The starting design here is a nanobody, a single-domain antibody, set against LYR motif-containing protein 2 from Elasmobranchii, the sharks and rays. Every structure and every binding effect below is a computer prediction; nothing has been measured. How does the starting design sit on its target? No reliable placement is predicted for it, so there are no trusted contacts to begin from. Residues are numbered straight along each chain, not by an antibody scheme.

The target sequence: MAAGRFPAGVLSFKQFMHRQKVLSLYRKILKVIDEIPNEGDKQYLKNWARQEFKQNKNATDEDAVRMMFTHGNLQLKELENMLRLAK
The starting nanobody: QVQLAETGGGLVQPGGARTLSCAASESVSRLLRLGWYRQAPGKPRELVAEINIFGFTRYGDSLKGRFTISRDNAANTVNLQMNNLAPEDTALYYCNAARFAESPRPEYWGQGTQVTVSS

Computed backbone of the complex, before any changes:
Amino acid sequence: MAAGRFPAGVLSFKQFMHRQKVLSLYRKILKVIDEIPNEGDKQYLKNWARQEFKQNKNATDEDAVRMMFTHGNLQLKELENMLRLAK
Amino acid sequence: QVQLAETGGGLVQPGGARTLSCAASESVSRLLRLGWYRQAPGKPRELVAEINIFGFTRYGDSLKGRFTISRDNAANTVNLQMNNLAPEDTALYYCNAARFAESPRPEYWGQGTQVTVSS
């Protein structure tokens, strides 16, 4: 499987690597949301995650990308914690 | 039944700042969402800010980044930091929450706390 490793041809190498980092984090978040048994909660949280990613996927400023990655990892940690604590 | 209690309201001068707190009878980290709504006289209730179980935030369209919602798990509160307040921010501010994995999914509301911005 080679998804996400191809340069887009119109992105610089640095921009491509940043975009791949953001996409990888988004995919991890969605995978964890998919483990939620309540379908209403799952769809609610998927919609939030998609909108968050959509707003941030094209960021090109280095500091903005770093902040998105830091925020996304904190969100992933909270998500994993909530699934562990959910009954 | 989630019980919600708002604090932090009061009189504020224009340009001022204020923090509202919402304490919950359950862990705020396990609620599906918790947020703030406001209602000014003669206007419909509107979303101010919301934070969900996974830390995603959402803000009302008209707030222009002056307000910040955050969750304090140690204090078991969800807080609304309001900066650069103006008379149009005068309203009754309500805390609202929904439980994770509850079906049917009722919403829980606090009694509200008044914020008044006057010159």
């Amino acid at each position: 499987m080679a998804a996400g490793r191809f340069p887009a041809g119109v992105l610089s190498f640095k921009q491509f690597m940043h975009r791949q980092k953001v996409l990888s984090l988004y995919r991890k978040i969605l995978k964890v949301i998919d483990e939620i048994p309540n379908e209403g909660d799952k769809q609610y949280l998927k919609n939030w995650a998609r909108q968050e990613f959509k707003q941030n996927k094209n960021a090109t400023d280095e500091d903005a990308v770093r902040m998105m990655f830091t925020h996304g990892n904190l969100q992933l940690k909270e998500l994993e914690n909530m699934l562990r604590l959910a009954k | 039944q989630v019980q919600l209690a708002e604090t932090g309201g009061g009189l504020v001068q224009p340009g001022g700042a204020r923090t509202l707190s919402c304490a919950a009878s359950e862990s705020v980290s396990r609620l599906l969402r918790l947020g703030w709504y406001r209602q000014a006289p003669g206007k419909p209730r509107e979303l101010v800010a919301e934070i969900n179980i996974f830390g995603f935030t959402r803000y009302g369209d008209s707030l222009k980044g002056r307000f910040t919602i955050s969750r304090d798990n140690a204090a078991n509160t969800v807080n609304l930091q309001m900066n650069n307040l103006a008379p149009e921010d005068t309203a009754l501010y309500y805390c609202n929450a929904a439980r994770f994995a509850e079906s049917p999914r009722p919403e829980y509301w606090g009694q509200g706390t008044q914020v008044t911005v006057s010159s």

Three of the nanobody's loops, CDR1, CDR2 and CDR3, are where the edits fall. The first step makes three together: F54L in CDR2, with A98Y and A101R in CDR3. What happens to binding? It is predicted to be stronger, and all three edits join the incumbent, the best design so far. L54 now rests against the target's L45 and L79, and Y98 packs against D41 and hydrogen-bonds to it. R101 finds no lasting partner. A polar tyrosine plausibly suits an acidic residue, but the three edits are not separated, so none earns the credit.

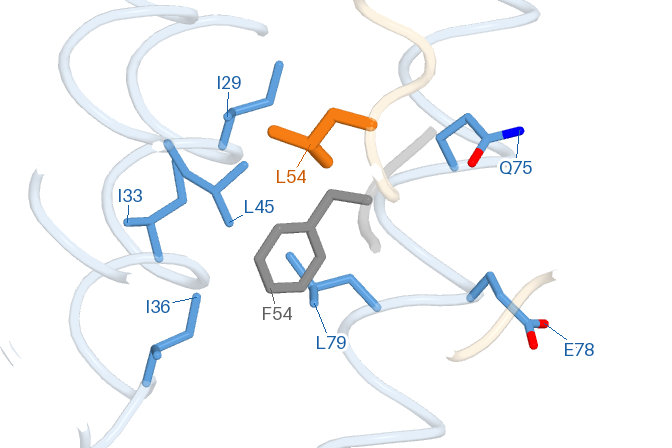
F54L, with the old side chain in gray, the new one in orange and target residues, including L45, Q75, E78 and L79, in blue. In every panel, a dashed line is a polar contact in that particular model; some don't hold up in repeat predictions, and the text doesn't count them.

Next comes a single edit in CDR1, L31M, one greasy side chain for another. Does so mild a swap matter? Predicted binding is improved, and M31 stays. Yet the contacts hardly move: leucine and methionine alike make only slight contact with the target's M82. The modelled interface does not explain the gain.

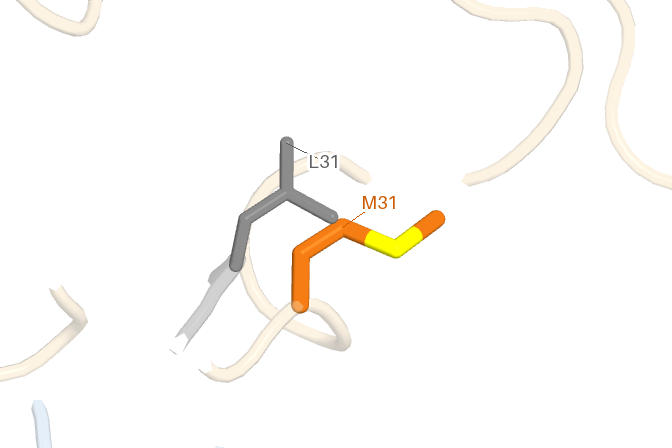
L31M, with no target residue close enough to be drawn.

What if isoleucine goes in at two places, M31I in CDR1 and F56I in CDR2? Predicted binding is weaker, and the incumbent keeps M31 and F56. I31 loses the light touch on M82. F56 had packed on W48, A49 and E52; I56 holds W48 and E52 but lets go of A49. Nearby, the binder's I53 also loses its packing on E78. Contact thins in several places, and the step cannot say which edit matters more.

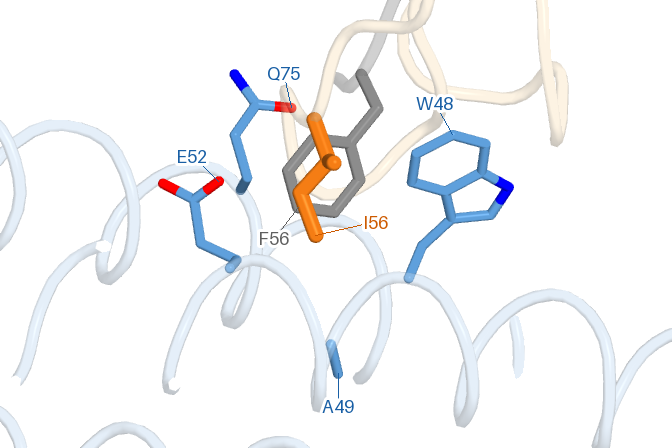
F56I, drawn with the target's W48, A49, E52 and Q75.

In CDR3, F100 lies against I36, M82, L83 and A86 of the target. Can the smaller F100I do as well? This edit, made alone, is predicted to boost binding, so I100 enters the incumbent. It does so despite keeping only the packing on A86. Elsewhere, the side chains of R30 and E102 gain hydrogen bonds to the target's backbone, at L85 and N38 respectively. Those new polar contacts may outweigh the lost packing.

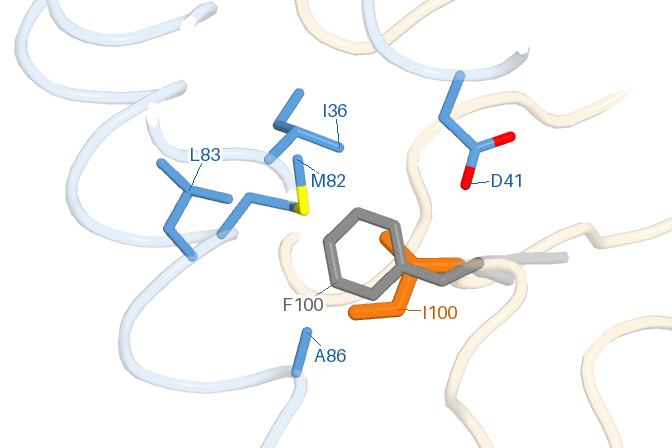
F100I, drawn with the target's I36, D41, M82, L83 and A86.

Now take I53Y in CDR2 together with R101Q in CDR3. Is the larger, more polar tyrosine welcome? Predicted binding is far weaker, and both edits are dropped. I53 had packed on L45, E78, L79 and M82, while R101 packed on N38 and made a backbone hydrogen bond to D41. With the edits, the model offers no dependable placement. Tyrosine's polar hydroxyl may sit badly in a mostly greasy patch, though R101Q could share the blame.

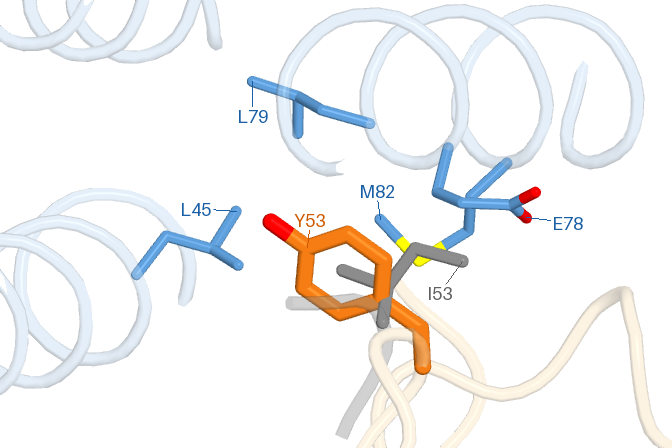
I53Y, drawn with the target's L45, E78, L79 and M82.

Can CDR1 take a much bulkier side chain, L32W, while CDR3 changes with Y98K? The pair is predicted to diminish binding severely, and the incumbent stands. Before the step, L32 packs on D41, Y44 and L45, and Y98 both packs on D41 and hydrogen-bonds to it. Afterwards neither position has a trustworthy pose. Lysine's positive charge should suit acidic D41, so tryptophan's bulk is the likelier trouble, but this step alone cannot settle it.

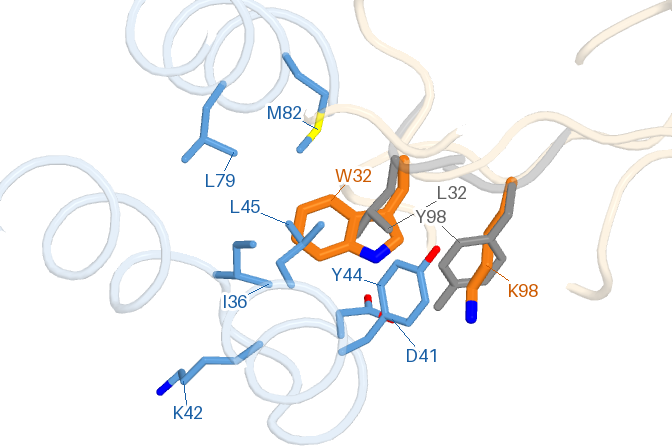
L32W and Y98K, laid onto the earlier design's pose, with target residues including D41, Y44 and L45.

Suppose position 32 shrinks instead, with L32V, and position 98 takes a larger ring, with Y98W. Is that kinder? No: predicted binding is again much reduced, and neither edit is kept. V32 still packs on D41 and L45 but loses Y44, and W98 only grazes D41, without the hydrogen bond. N52 loses its hydrogen bond to Y44, and R101 loses its contacts with N38 and D41. I100 gains packing on I36 and M82, which apparently does not make up for the missing polar contacts.

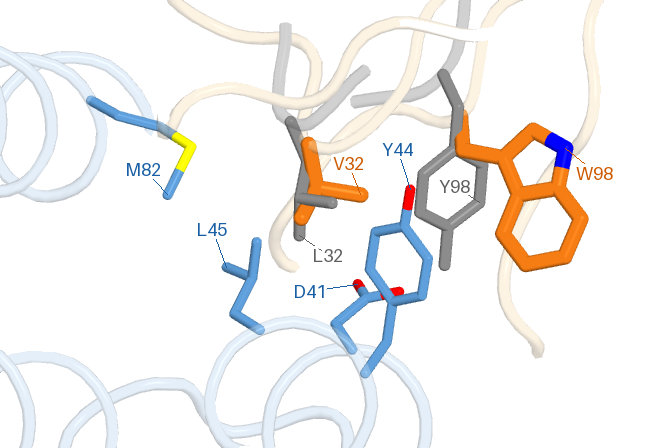
L32V and Y98W, drawn with the target's D41, Y44, L45 and M82.

Two more CDR1 edits arrive together: S29W and R33M. S29 lightly touches N81, M82 and L85, and R33 packs on Y44. Would larger or greasier side chains grip better? Predicted binding is far weaker, and S29 and R33 remain. No confident arrangement survives to be compared. A bulky tryptophan may crowd a spot where small serine fits, but R33M is not ruled out as a cause.

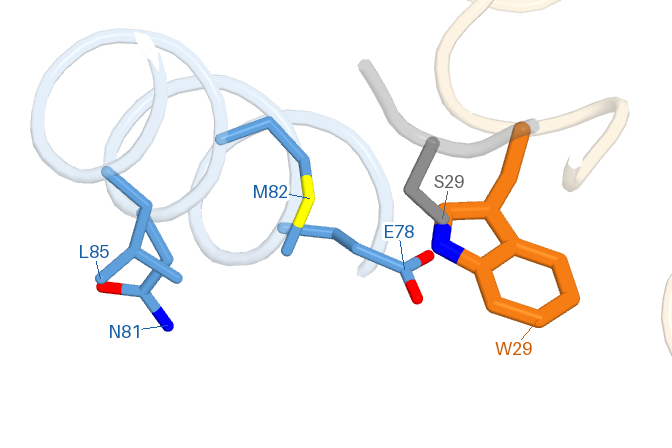
S29W, drawn with the target's E78, N81, M82 and L85.

Can the interface afford to lose side chains? R30S in CDR1 and F56G in CDR2 both cut back. Predicted binding is stronger, and the incumbent takes both. S30 still packs on L85 but lacks arginine's hydrogen bond to that residue's backbone. G56 merely brushes W48, where F56 had packed on W48 and E52, and R58 also lets go of W48. The one gain is L54 packing on A49. More contacts vanish than appear, so the contacts do not account for the result.

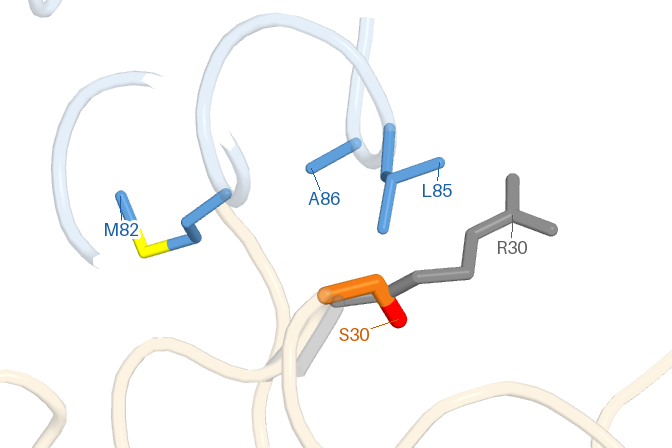
R30S, drawn with the target's M82, L85 and A86.

Consider T57I in CDR2 with E102G in CDR3. E102 packs on P37 and N38 and hydrogen-bonds to N38's backbone, but it also lies near D41, another negative charge. Is it worth keeping? The step is predicted to boost binding, and I57 and G102 are carried forward. G102 makes no lasting contact, I57 touches W48 as lightly as T57 did, and I100 gains packing on M82. Relief from the repulsion between two acids is a reasonable explanation, though T57I may contribute.

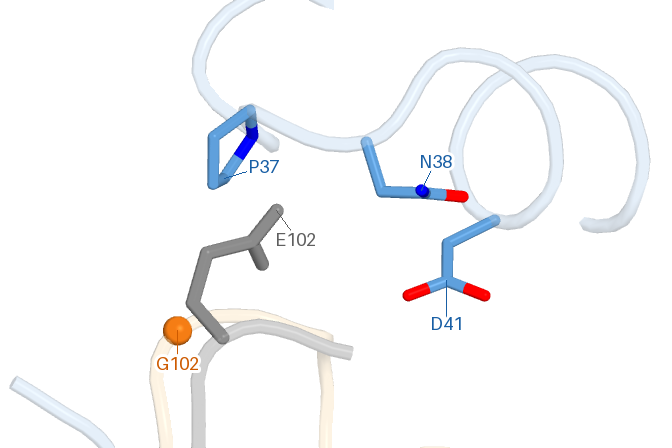
E102G, drawn with the target's P37, N38 and D41.

What follows when S29G, L54E and I57V are made at once, one in CDR1 and two in CDR2? Predicted binding is reduced by a wide margin, and the incumbent is unchanged. L54 had packed on L45, A49 and Q75, with a backbone hydrogen bond to Q75; S29 and I57 made only light contacts. The model no longer places any of the three with confidence. A charged glutamate is probably a poor match for L45 and A49, but the edits are not tested apart.

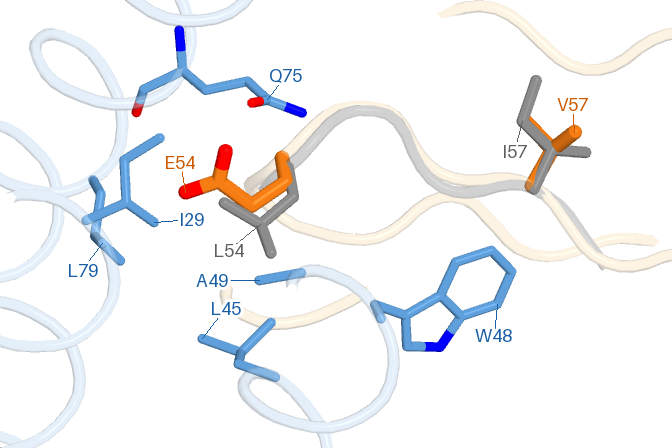
L54E and I57V, laid onto the earlier design's pose, with target residues including L45, W48, A49 and Q75.

The next step joins G56P and R58N in CDR2 with I100V in CDR3. Many contacts shift; do they add up? Predicted binding is weaker, so none is adopted. There are real gains: P56 packs on W48, V100 reaches I36 and L83 while keeping M82 but losing A86, and R33 forms a salt bridge with D41. N58 touches Y44 lightly, S30 packs on A86, and R99 hydrogen-bonds to that residue's backbone. Against this, E50 and N52 lose their hydrogen bonds to Y44, and L32 its packing there. Loss of that shared hold on Y44 may be what counts.

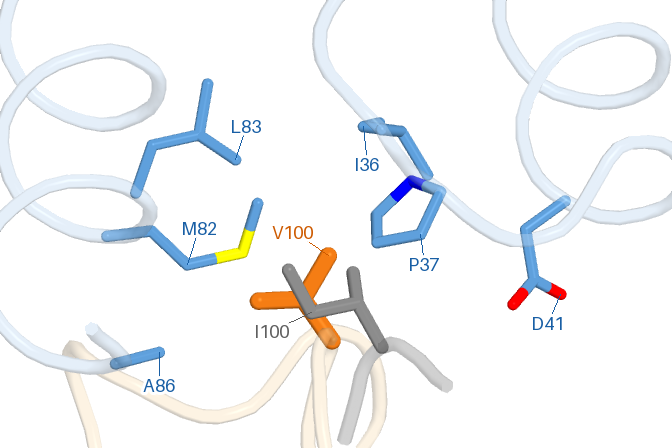
I100V, drawn with the target's I36, P37, D41, M82, L83 and A86.

Does G56P fare better beside S30R, which restores arginine in CDR1? Predicted binding is much weaker, and S30 and G56 stay. R30 only skims M82 and L85, while P56 packs on Y44 and W48. R33 again pairs with D41, N52 packs on L45, and L54 reaches I33. But L32 loses Y44 and L45, and E50 loses its hydrogen bond to Y44. Once more, added contacts come with a weakened hold on Y44, a possible reason for the drop.

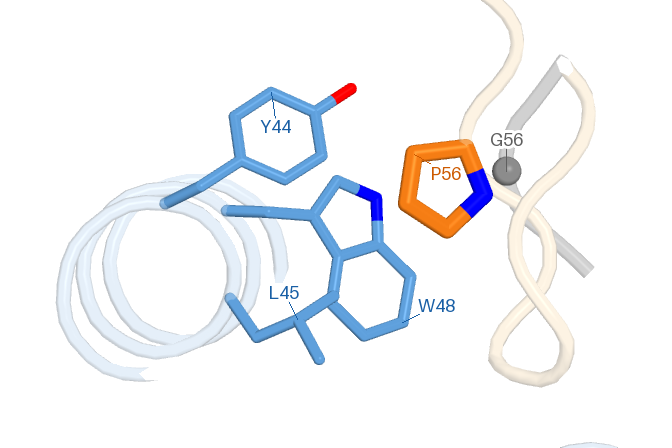
G56P, drawn with the target's Y44, L45 and W48.

How would two lysines do in CDR2? This step makes N52K and L54K, plus S30A in CDR1. Predicted binding is far weaker, and all three are rejected. The incumbent's N52 packs on Y44 and hydrogen-bonds to it, L54 packs on L45, A49 and Q75, and S30 packs on L85. None of these contacts can be confirmed afterwards. A positive charge at 54 probably suits its greasy neighbors poorly, though the other edits may also do harm.

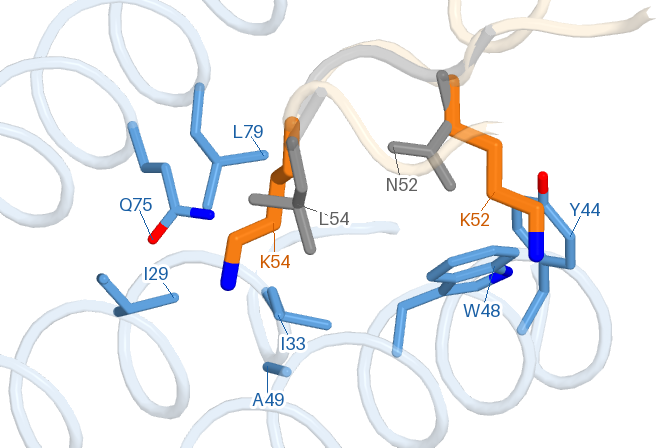
L54K and N52K, laid onto the earlier design's pose, with target residues including Y44, W48, A49 and Q75.

P104, late in CDR3, has no steady contact with the target. Does P104G change anything? Predicted binding is essentially unchanged, and the incumbent keeps its proline. G104 is equally out of contact. I100 loses its packing on M82, with no visible effect on the prediction.

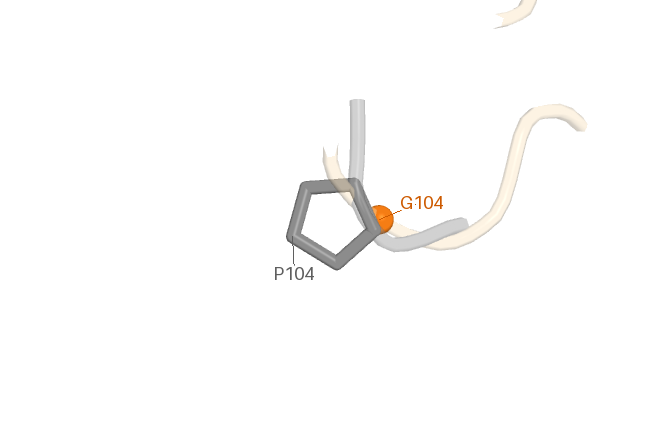
P104G, with no target residue close enough to be drawn.

Y98K now returns by itself. Can lysine replace tyrosine opposite D41? Predicted binding holds level, and Y98 is retained. K98 exchanges the hydrogen bond and packing for a salt bridge with D41, a natural match of opposite charges. N52 also gains packing on L45, and I100 on I36 and L83. This makes L32W the stronger suspect in the earlier paired failure, although the incumbent has changed since then.

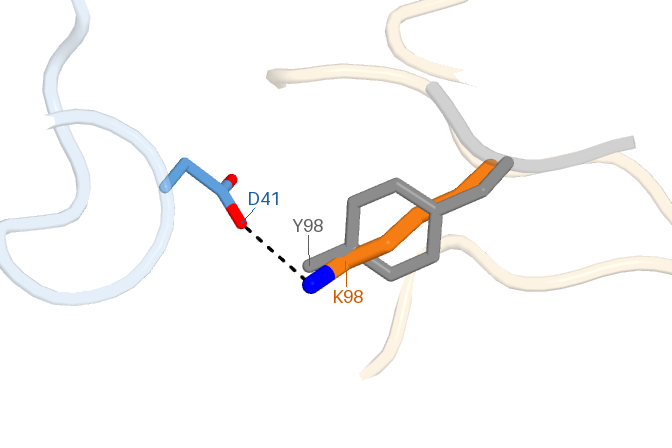
Y98K, drawn with the target's D41.

Finally, N52W puts a large aromatic ring in CDR2 beside Y44. Is more packing a fair price for a lost hydrogen bond? Predicted binding is far weaker, and N52 stays. W52 packs on Y44 and L45, R33 forms a salt bridge with D41, and I100 packs on P37. But the hydrogen bonds from N52 and E50 to Y44 disappear, as do L32's packing on Y44 and L54's on A49. Here the edit stands alone, which suggests that this spot needs a small polar side chain more than a big greasy one.

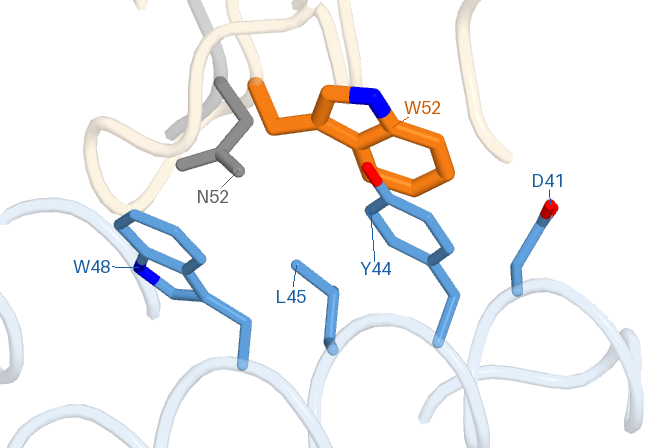
N52W, drawn with the target's D41, Y44, L45 and W48.

The best design is therefore the incumbent that took in E102G and T57I. Beside the start it carries R30S, L31M, F54L, F56G, T57I, A98Y, F100I, A101R and E102G. Its predicted binding is far stronger than the starting design's, and its placement is now confident.

The final nanobody: QVQLAETGGGLVQPGGARTLSCAASESVSSMLRLGWYRQAPGKPRELVAEINILGGIRYGDSLKGRFTISRDNAANTVNLQMNNLAPEDTALYYCNAYRIRGSPRPEYWGQGTQVTVSS

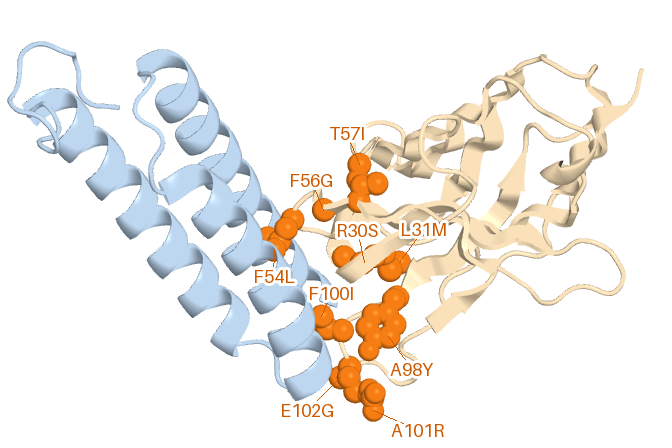
The whole final complex, with the target in pale blue, the binder in pale orange and the side chains that differ from the start as orange spheres.

What, then, does this target want from a binder? The predictions favor a greasy center ringed by polar contacts. I53 and L54 cover the helical patch around L45, L79 and M82, and aliphatic side chains look best there: the steps with tyrosine at 53, or a charge at 54, all fail badly, though always in company. L32 belongs to the same core, and both a larger and a smaller replacement coincide with large losses.

Y44 calls for polar partners. N52 and E50 hydrogen-bond to it, and N52W alone is enough to cost much predicted binding. D41 accepts tyrosine or lysine at 98 about equally, while a nearby acid at 102 is best avoided, with the caution that E102G came with T57I. Framework residues R71 and N73 also engage acidic E78, by a salt bridge and a hydrogen bond, and are worth leaving alone.

At 100, isoleucine is favored over phenylalanine; valine lost only in a mixed step. Small residues at 30 and 56 arrived together in a better design, and proline at 56 appears in two losing steps, never alone. Position 104 seems free to vary. Above all, a count of new contacts is a poor guide: several losing steps gained some while loosening the hold on Y44.